The starting design was a 92-residue minibinder against a bacterial Flavivirus NS2B domain-containing protein. Every structure and binding outcome described here was computed, not measured.

Target sequence: MRIFLTALALSFALPMAGCSRDAGEAERAATAAVTISMAGTAHRFDVEVARTDAEQKRGLKFRTSLPANGGMLFPFEKPRIASFWMQDTLIPLDMIFIRADGSIDRIAENTIPGSLEPVASGGEVAAVLELAGGTAAKLGIDETAKVTWKE

Starting binder sequence: GAIIPNPFSTTKEVKKAKEYIKKNHPEFLKEFMKAYGIKSVENEKDLNKFMTQFIHVYAIGEEFKDEFDDEDKEFIKMYEETKKIIEEIKKQ

The binder lay with its N-terminal loop along the target. Its first four residues, Gly1, Ala2, Ile3 and Ile4, made backbone hydrogen bonds with target Leu60, Trp85, Gln56 and Ser83, respectively. Further along, binder Ser9 bonded to the backbone of target Ile81, and binder Thr11 to target Glu124. The binder's third helix added His56, Ile60, Glu63 and Phe64, facing target Trp85, Gln87, Leu116 and Pro118. Each variant was made from the best design so far, called the parent.

## Ile60→Val

Ile60→Val left the binder's predicted hold on the target about as it was, and the parent was kept. In the third helix, isoleucine had rested against target Trp85 and Leu116, whereas valine, one carbon smaller, only grazed Trp85. That extra packing apparently contributed little.

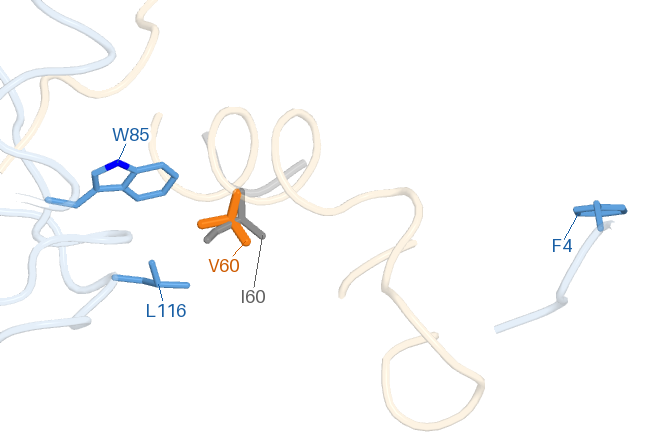
Binder Ile60→Val, with the old side chain gray, the new one orange, and target Phe4, Trp85 and Leu116 blue. Each close-up shows one of several predicted models, with close polar atoms joined by dashes; the text follows the consensus of the predictions, so the two can differ.

## Gly1→Lys/Glu71→Leu

Computed against the parent, Gly1→Lys/Glu71→Leu was strongly negative for binding. Gly1 had hydrogen-bonded through its backbone to target Leu60, Thr89 and Glu130, while Glu71, in a loop, only brushed target Arg2. The variant could not be placed reliably on the target. Crowding at the N-terminus is a plausible cause, though the two mutations were not separated.

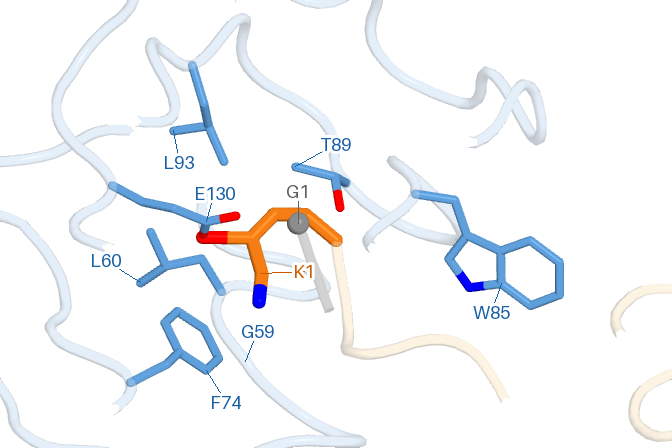
Binder Gly1→Lys with target Leu60, Trp85, Thr89 and Glu130.

## Glu71→Gln

The Glu71→Gln variant was predicted to bind about as well as the parent and was not adopted. Replacing the acid with a neutral amide removed the faint contact with target Arg2, which suggests that any charge attraction there mattered little.

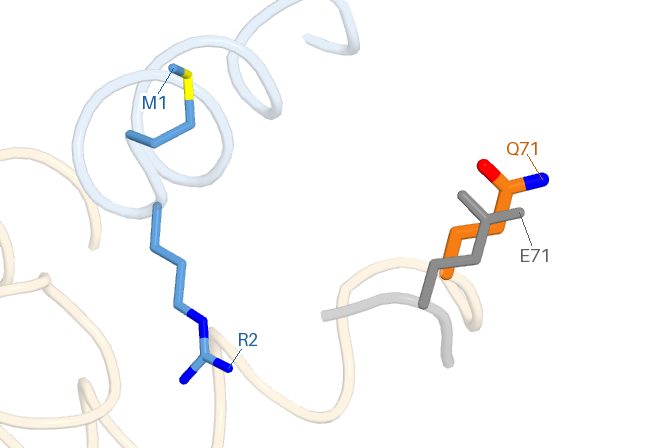
Binder Glu71→Gln near target Met1 and Arg2.

## Ile3→Leu

The takeaway for Ile3→Leu was that predicted binding improved, and this variant became the parent. Leucine kept the backbone bond to target Gln56 and the packing against Gln56, Phe76 and Phe84, but gave up contact with Lys57. With no new partner to explain the gain, shape is the likely reason: leucine branches farther from the backbone and may settle more comfortably against the two aromatic rings.

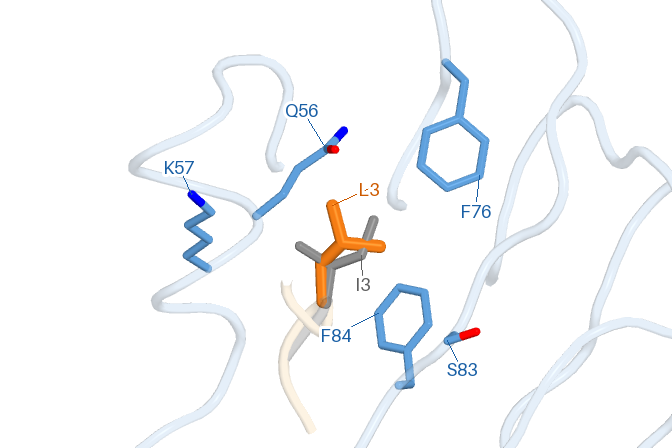
Binder Ile3→Leu among target Gln56, Lys57, Phe76 and Phe84.

## Glu71→Phe

The computed effect of Glu71→Phe on binding was unfavorable, so the parent stood. The glancing contact with target Arg2 disappeared, and the ring found no lasting partner. Glutamine had lost the same contact at no cost, so the contacts do not explain this decline.

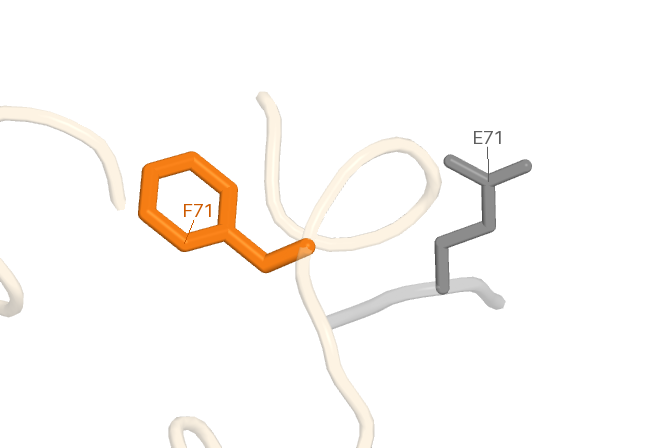
Binder Glu71→Phe, with the old binder laid onto the new pose and no target residue close enough to draw.

## Leu3→Met/Phe64→Gln

Leu3→Met/Phe64→Gln left the modelled grip much the same, and neither mutation was carried forward. Methionine retained leucine's contacts and also reached target Arg80. In the third helix, Phe64 had packed against target Gln87 and Leu116, which glutamine merely skimmed, along with Trp85. Losses elsewhere included a salt bridge from binder Glu63 to target Lys61. A flexible hydrophobic residue seems acceptable at position 3, although opposing effects could have cancelled.

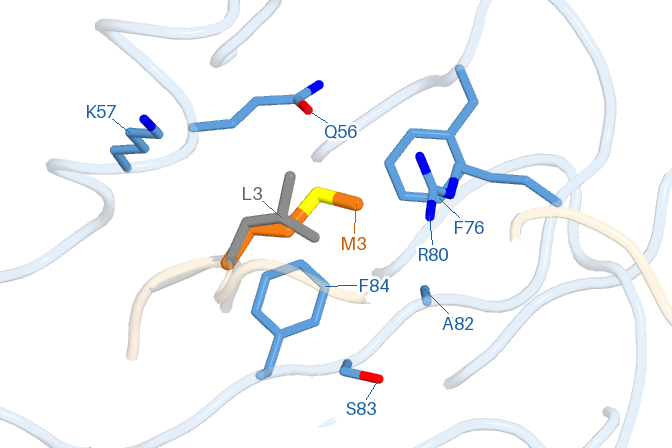
Binder Leu3→Met among target Gln56, Phe76, Arg80 and Phe84.

## Ala2→Ser/Val14→Arg

Set against the parent, Ala2→Ser/Val14→Arg came out positive for predicted binding, and both mutations were carried forward. Serine kept alanine's backbone bond to target Trp85 and its packing against Lys57, lost Lys61, and used its hydroxyl to bond with Trp85 and the Lys57 backbone. In the first helix, arginine lay against target Ile81, which valine had hardly reached.

The pose also shifted. Binder Thr52 met target Pro118 and binder His56 met target Trp85, while the bond from binder Asn6 to target Ser83 and the salt bridge from binder Glu63 to target Lys61 were among the losses. The gain belongs to the pair, since neither mutation was tried alone.

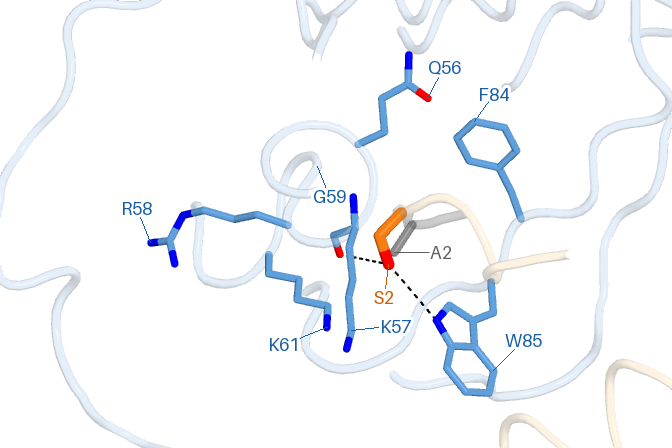
Binder Ala2→Ser beside target Lys57, Lys61 and Trp85.

## Leu3→Arg/Glu63→Phe

The Leu3→Arg/Glu63→Phe variant was predicted to bind far worse and was dropped. Arginine gained a salt bridge with target Asp53 and a further hydrogen bond to Gln56, but lost leucine's packing against Phe76. In the third helix, phenylalanine lay against target Trp85 and Gln87 without glutamate's hydrogen bond to Gln87. Putting a charge in a hydrophobic site, losing that bond, or both may have outweighed the new contacts.

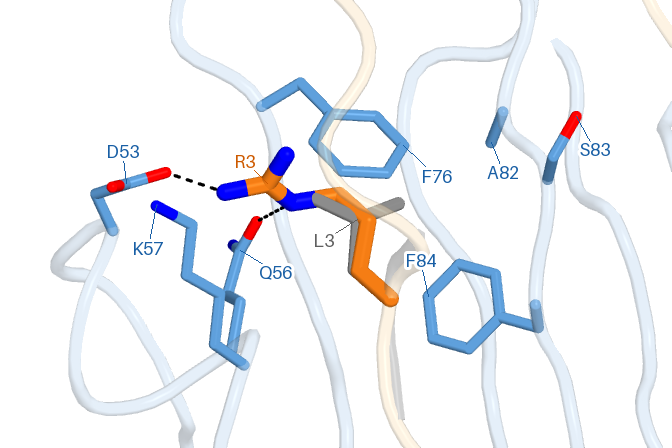
Binder Leu3→Arg with target Asp53, Gln56, Phe76 and Phe84.

## Asn6→Trp/Ile60→Trp

For Asn6→Trp/Ile60→Trp, the upshot was that computed binding deteriorated sharply. Loop position 6 only grazed target Arg80 and Ile81 with either side chain. At position 60, tryptophan kept target Leu116 but exchanged Trp85 for Phe4, and binder His56 also came away from Trp85. The large ring may have disturbed the seating of the third helix, though a cost at position 6 cannot be excluded.

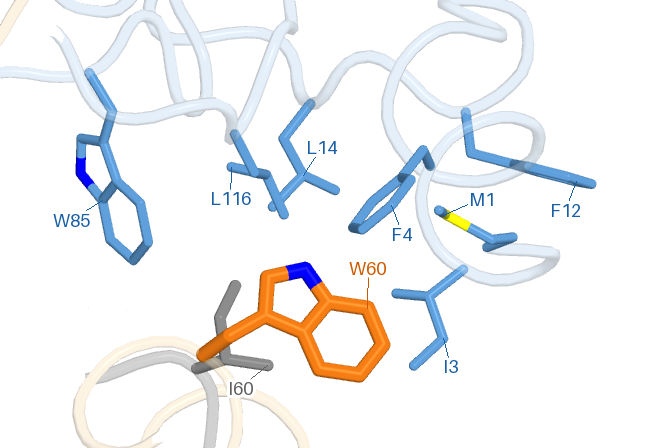
Binder Ile60→Trp with target Phe4, Trp85 and Leu116.

## Gly1→Val/Glu67→Tyr

The predicted effect of Gly1→Val/Glu67→Tyr was highly unfavorable. No dependable bound arrangement emerged, so there were no new contacts to read. Glu67, in a loop, had had no stable target partner, which made the well-anchored Gly1 the likelier source of the loss.

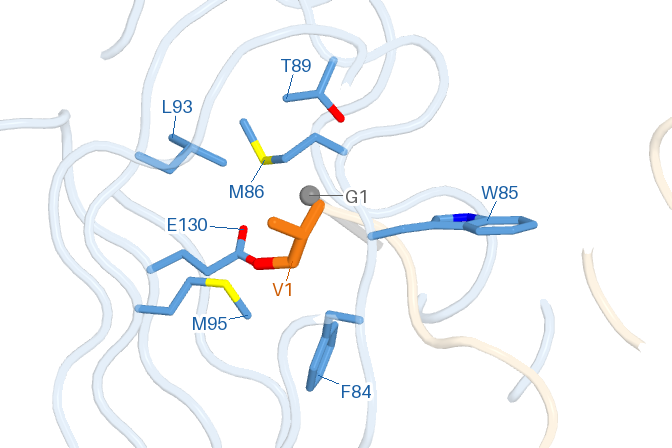
Binder Gly1→Val with target Trp85, Thr89, Leu93 and Glu130.

## Ile60→Glu/Glu71→Leu

Ile60→Glu/Glu71→Leu left the predicted hold looser than the parent's. Glutamate replaced the packing against target Trp85 and Leu116 with marginal contacts, and Leu71 only brushed target Ile3. Gains elsewhere, including a salt bridge from binder Arg14 to target Glu124, did not compensate. Valine had shed similar packing harmlessly, so a charge beside this nonpolar patch is a more plausible cause, as is the accompanying mutation at position 71.

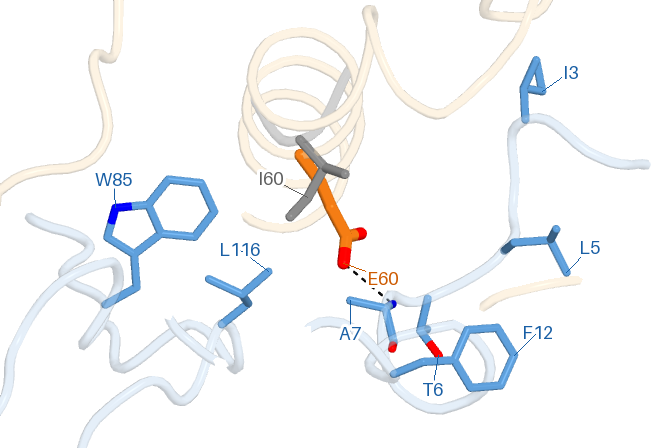
Binder Ile60→Glu near target Leu5, Thr6, Ala7, Trp85 and Leu116.

## Gly1→Val

Computed on its own against the parent, Gly1→Val was severely negative for binding. Where glycine had bonded to target Leu60, Thr89 and Glu130, valine again gave no trustworthy placement. This mutation was therefore enough to cause a large loss without Glu67→Tyr. Together with the lysine variant, it suggests that the N-terminus sits where there is little room for a side chain.

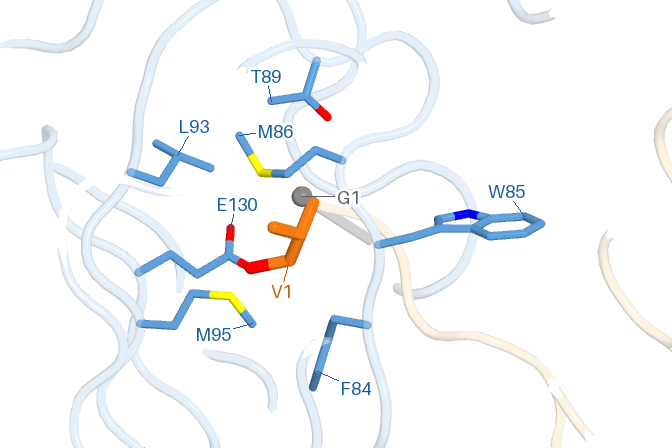
Binder Gly1→Val among target Met86, Thr89, Met95 and Glu130.

## Thr52→Ile

The Thr52→Ile variant was predicted to bind better and became the parent. Threonine, in the third helix, had packed only against target Pro118, whereas isoleucine also covered Ile81 and Ala120. All three are nonpolar, so a larger hydrophobic side chain probably matched them better than one bearing a hydroxyl. Binder Leu3 also picked up target Arg80 and Ala82, and binder Thr11 gained a hydrogen bond to target Glu124.

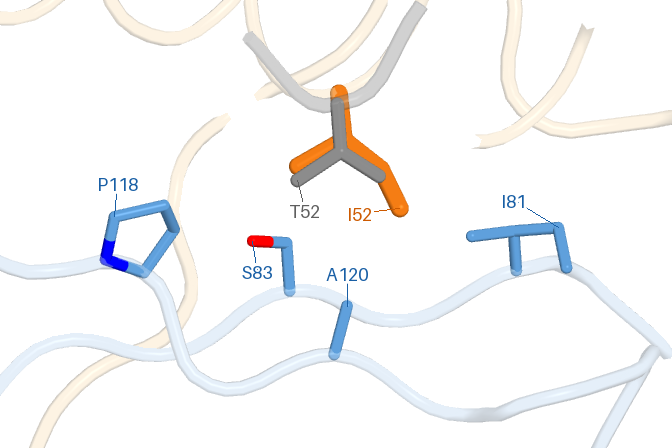
Binder Thr52→Ile with target Ile81, Ser83, Pro118 and Ala120.

## Ser2→Ile

The verdict on Ser2→Ile was that modelled binding deteriorated, and serine stayed. Isoleucine kept the backbone bond to target Trp85 and packed more widely, against Lys57, Arg58, Lys61 and Trp85. However, the hydroxyl's hydrogen bonds were gone, and binder Gly1 lost its bond to target Thr89. Small size and polar bonding appear to be worth more here than added surface.

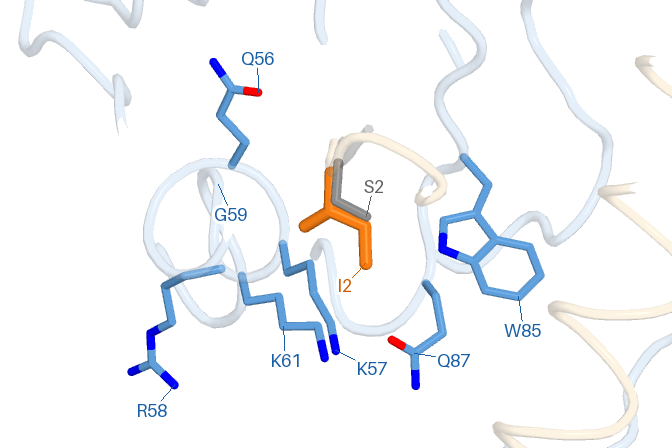
Binder Ser2→Ile beside target Lys57, Arg58, Lys61 and Trp85.

## Ser9→Asp/Asp72→Tyr

Ser9→Asp/Asp72→Tyr had a very unfavorable effect on predicted binding. Ser9, in the N-terminal loop, had leaned on target Arg80 and made a backbone bond with Ile81. Aspartate lost the bond and scarcely met Arg80, despite their opposite charges. Binder Leu3 lost target Arg80 and Ala82, and binder Thr11 lost its backbone bond to target Glu124. Loop position 72 had no persistent contact before or after, so the evidence points to position 9 without isolating it.

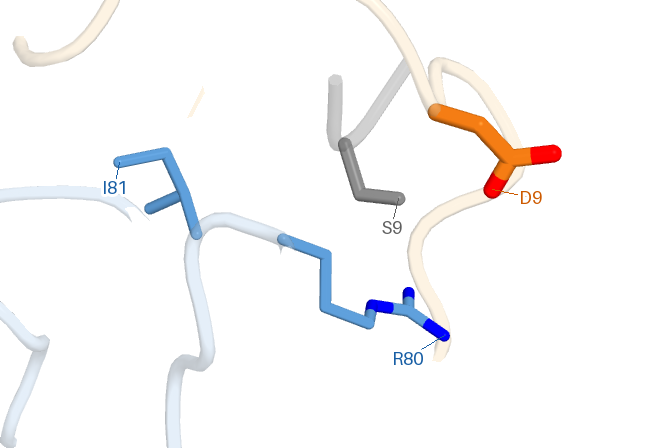
Binder Ser9→Asp next to target Arg80 and Ile81.

## Ile4→Trp

Ile4→Trp left the computed hold far looser. Tryptophan retained the backbone bond to target Ser83 and the same packing partners, Ser83, Phe84, Trp85 and Pro118. The losses lay elsewhere: binder Pro5 parted from target Lys57, binder Asn48 from target Ile81, and binder Arg14 from its salt bridge with target Glu124. Fitting the bulky ring may have displaced other parts of the binder.

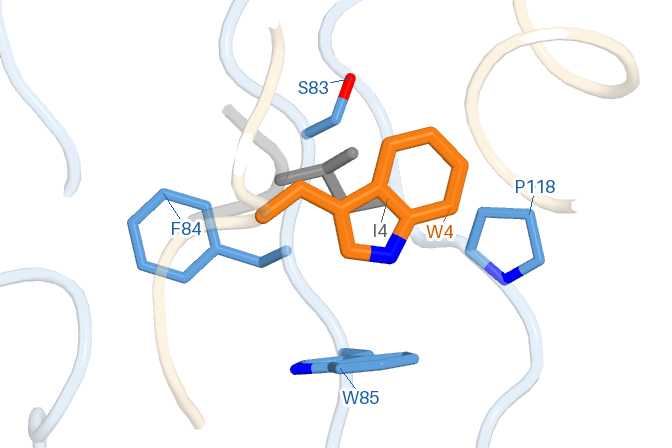
Binder Ile4→Trp with target Ser83, Phe84, Trp85 and Pro118.

## Ser9→Phe/Phe68→Trp

Compared with the parent, Ser9→Phe/Phe68→Trp was strongly negative for predicted binding and was discarded. Phenylalanine still packed against target Arg80, but the backbone bond to Ile81 was lost, as was the contact of binder Leu3 with target Ala82. Loop position 68 made no regular contact in either form. Both Ser9 variants lost the same backbone bond, making it a plausible shared cause, although each carried a second mutation.

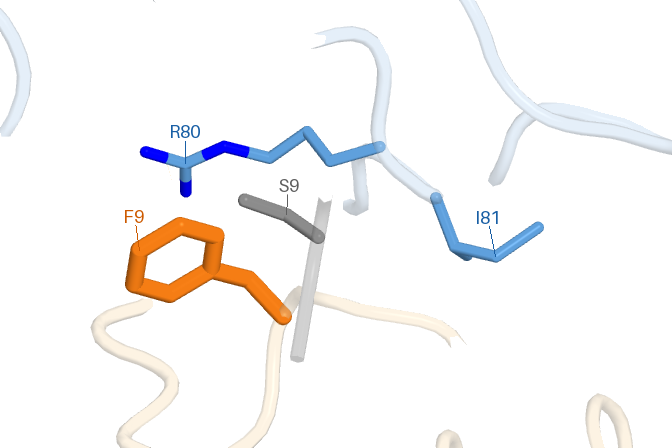
Binder Ser9→Phe next to target Arg80 and Ile81.

## The resulting design

The best design carried Ala2→Ser/Ile3→Leu/Val14→Arg/Thr52→Ile. It was predicted to bind far better than the start, with a confidently modelled interface.

Final binder sequence: GSLIPNPFSTTKERKKAKEYIKKNHPEFLKEFMKAYGIKSVENEKDLNKFMIQFIHVYAIGEEFKDEFDDEDKEFIKMYEETKKIIEEIKKQ

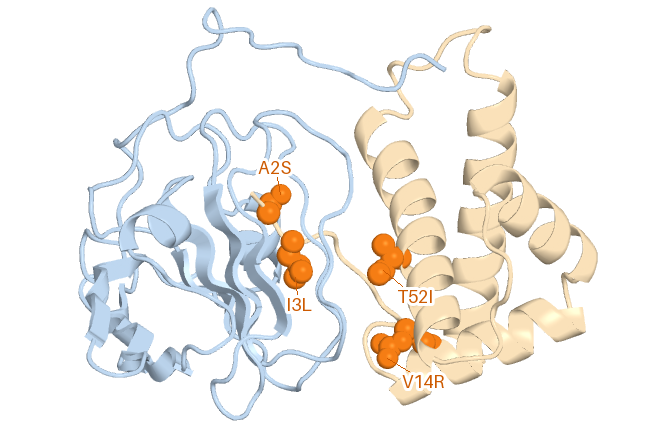
The whole final complex, with the target pale blue, the binder pale orange and the side chains that differ from the start as orange spheres.

## What this target wants

The predictions favored an N-terminal loop held by backbone hydrogen bonds, with closely fitted side chains. That meant glycine at binder position 1, a small hydrogen-bonding serine at 2, leucine or possibly methionine at 3 against target Phe76 and Phe84, and a medium-sized aliphatic residue such as isoleucine at 4. They also favored keeping binder Ser9 bonded to target Ile81, with binder Thr11 and Arg14 offering polar partners to target Glu124.

On the third helix, the models preferred hydrophobic isoleucine at position 52, against target Ile81, Pro118 and Ala120, and accepted isoleucine or valine at 60. Binder His56 and Glu63 supplied hydrogen bonds to target Leu116 and Gln87, though neither was tested alone.

The single mutations argued against valine at binder position 1, isoleucine at 2, tryptophan at 4 and phenylalanine at 71. With less certainty, the paired mutations argued against charge at 3 or 60, a large ring at 60, and replacing Ser9. Overall, the predictions favored added packing only where the backbone bonds of the first four residues and Ser9 survived.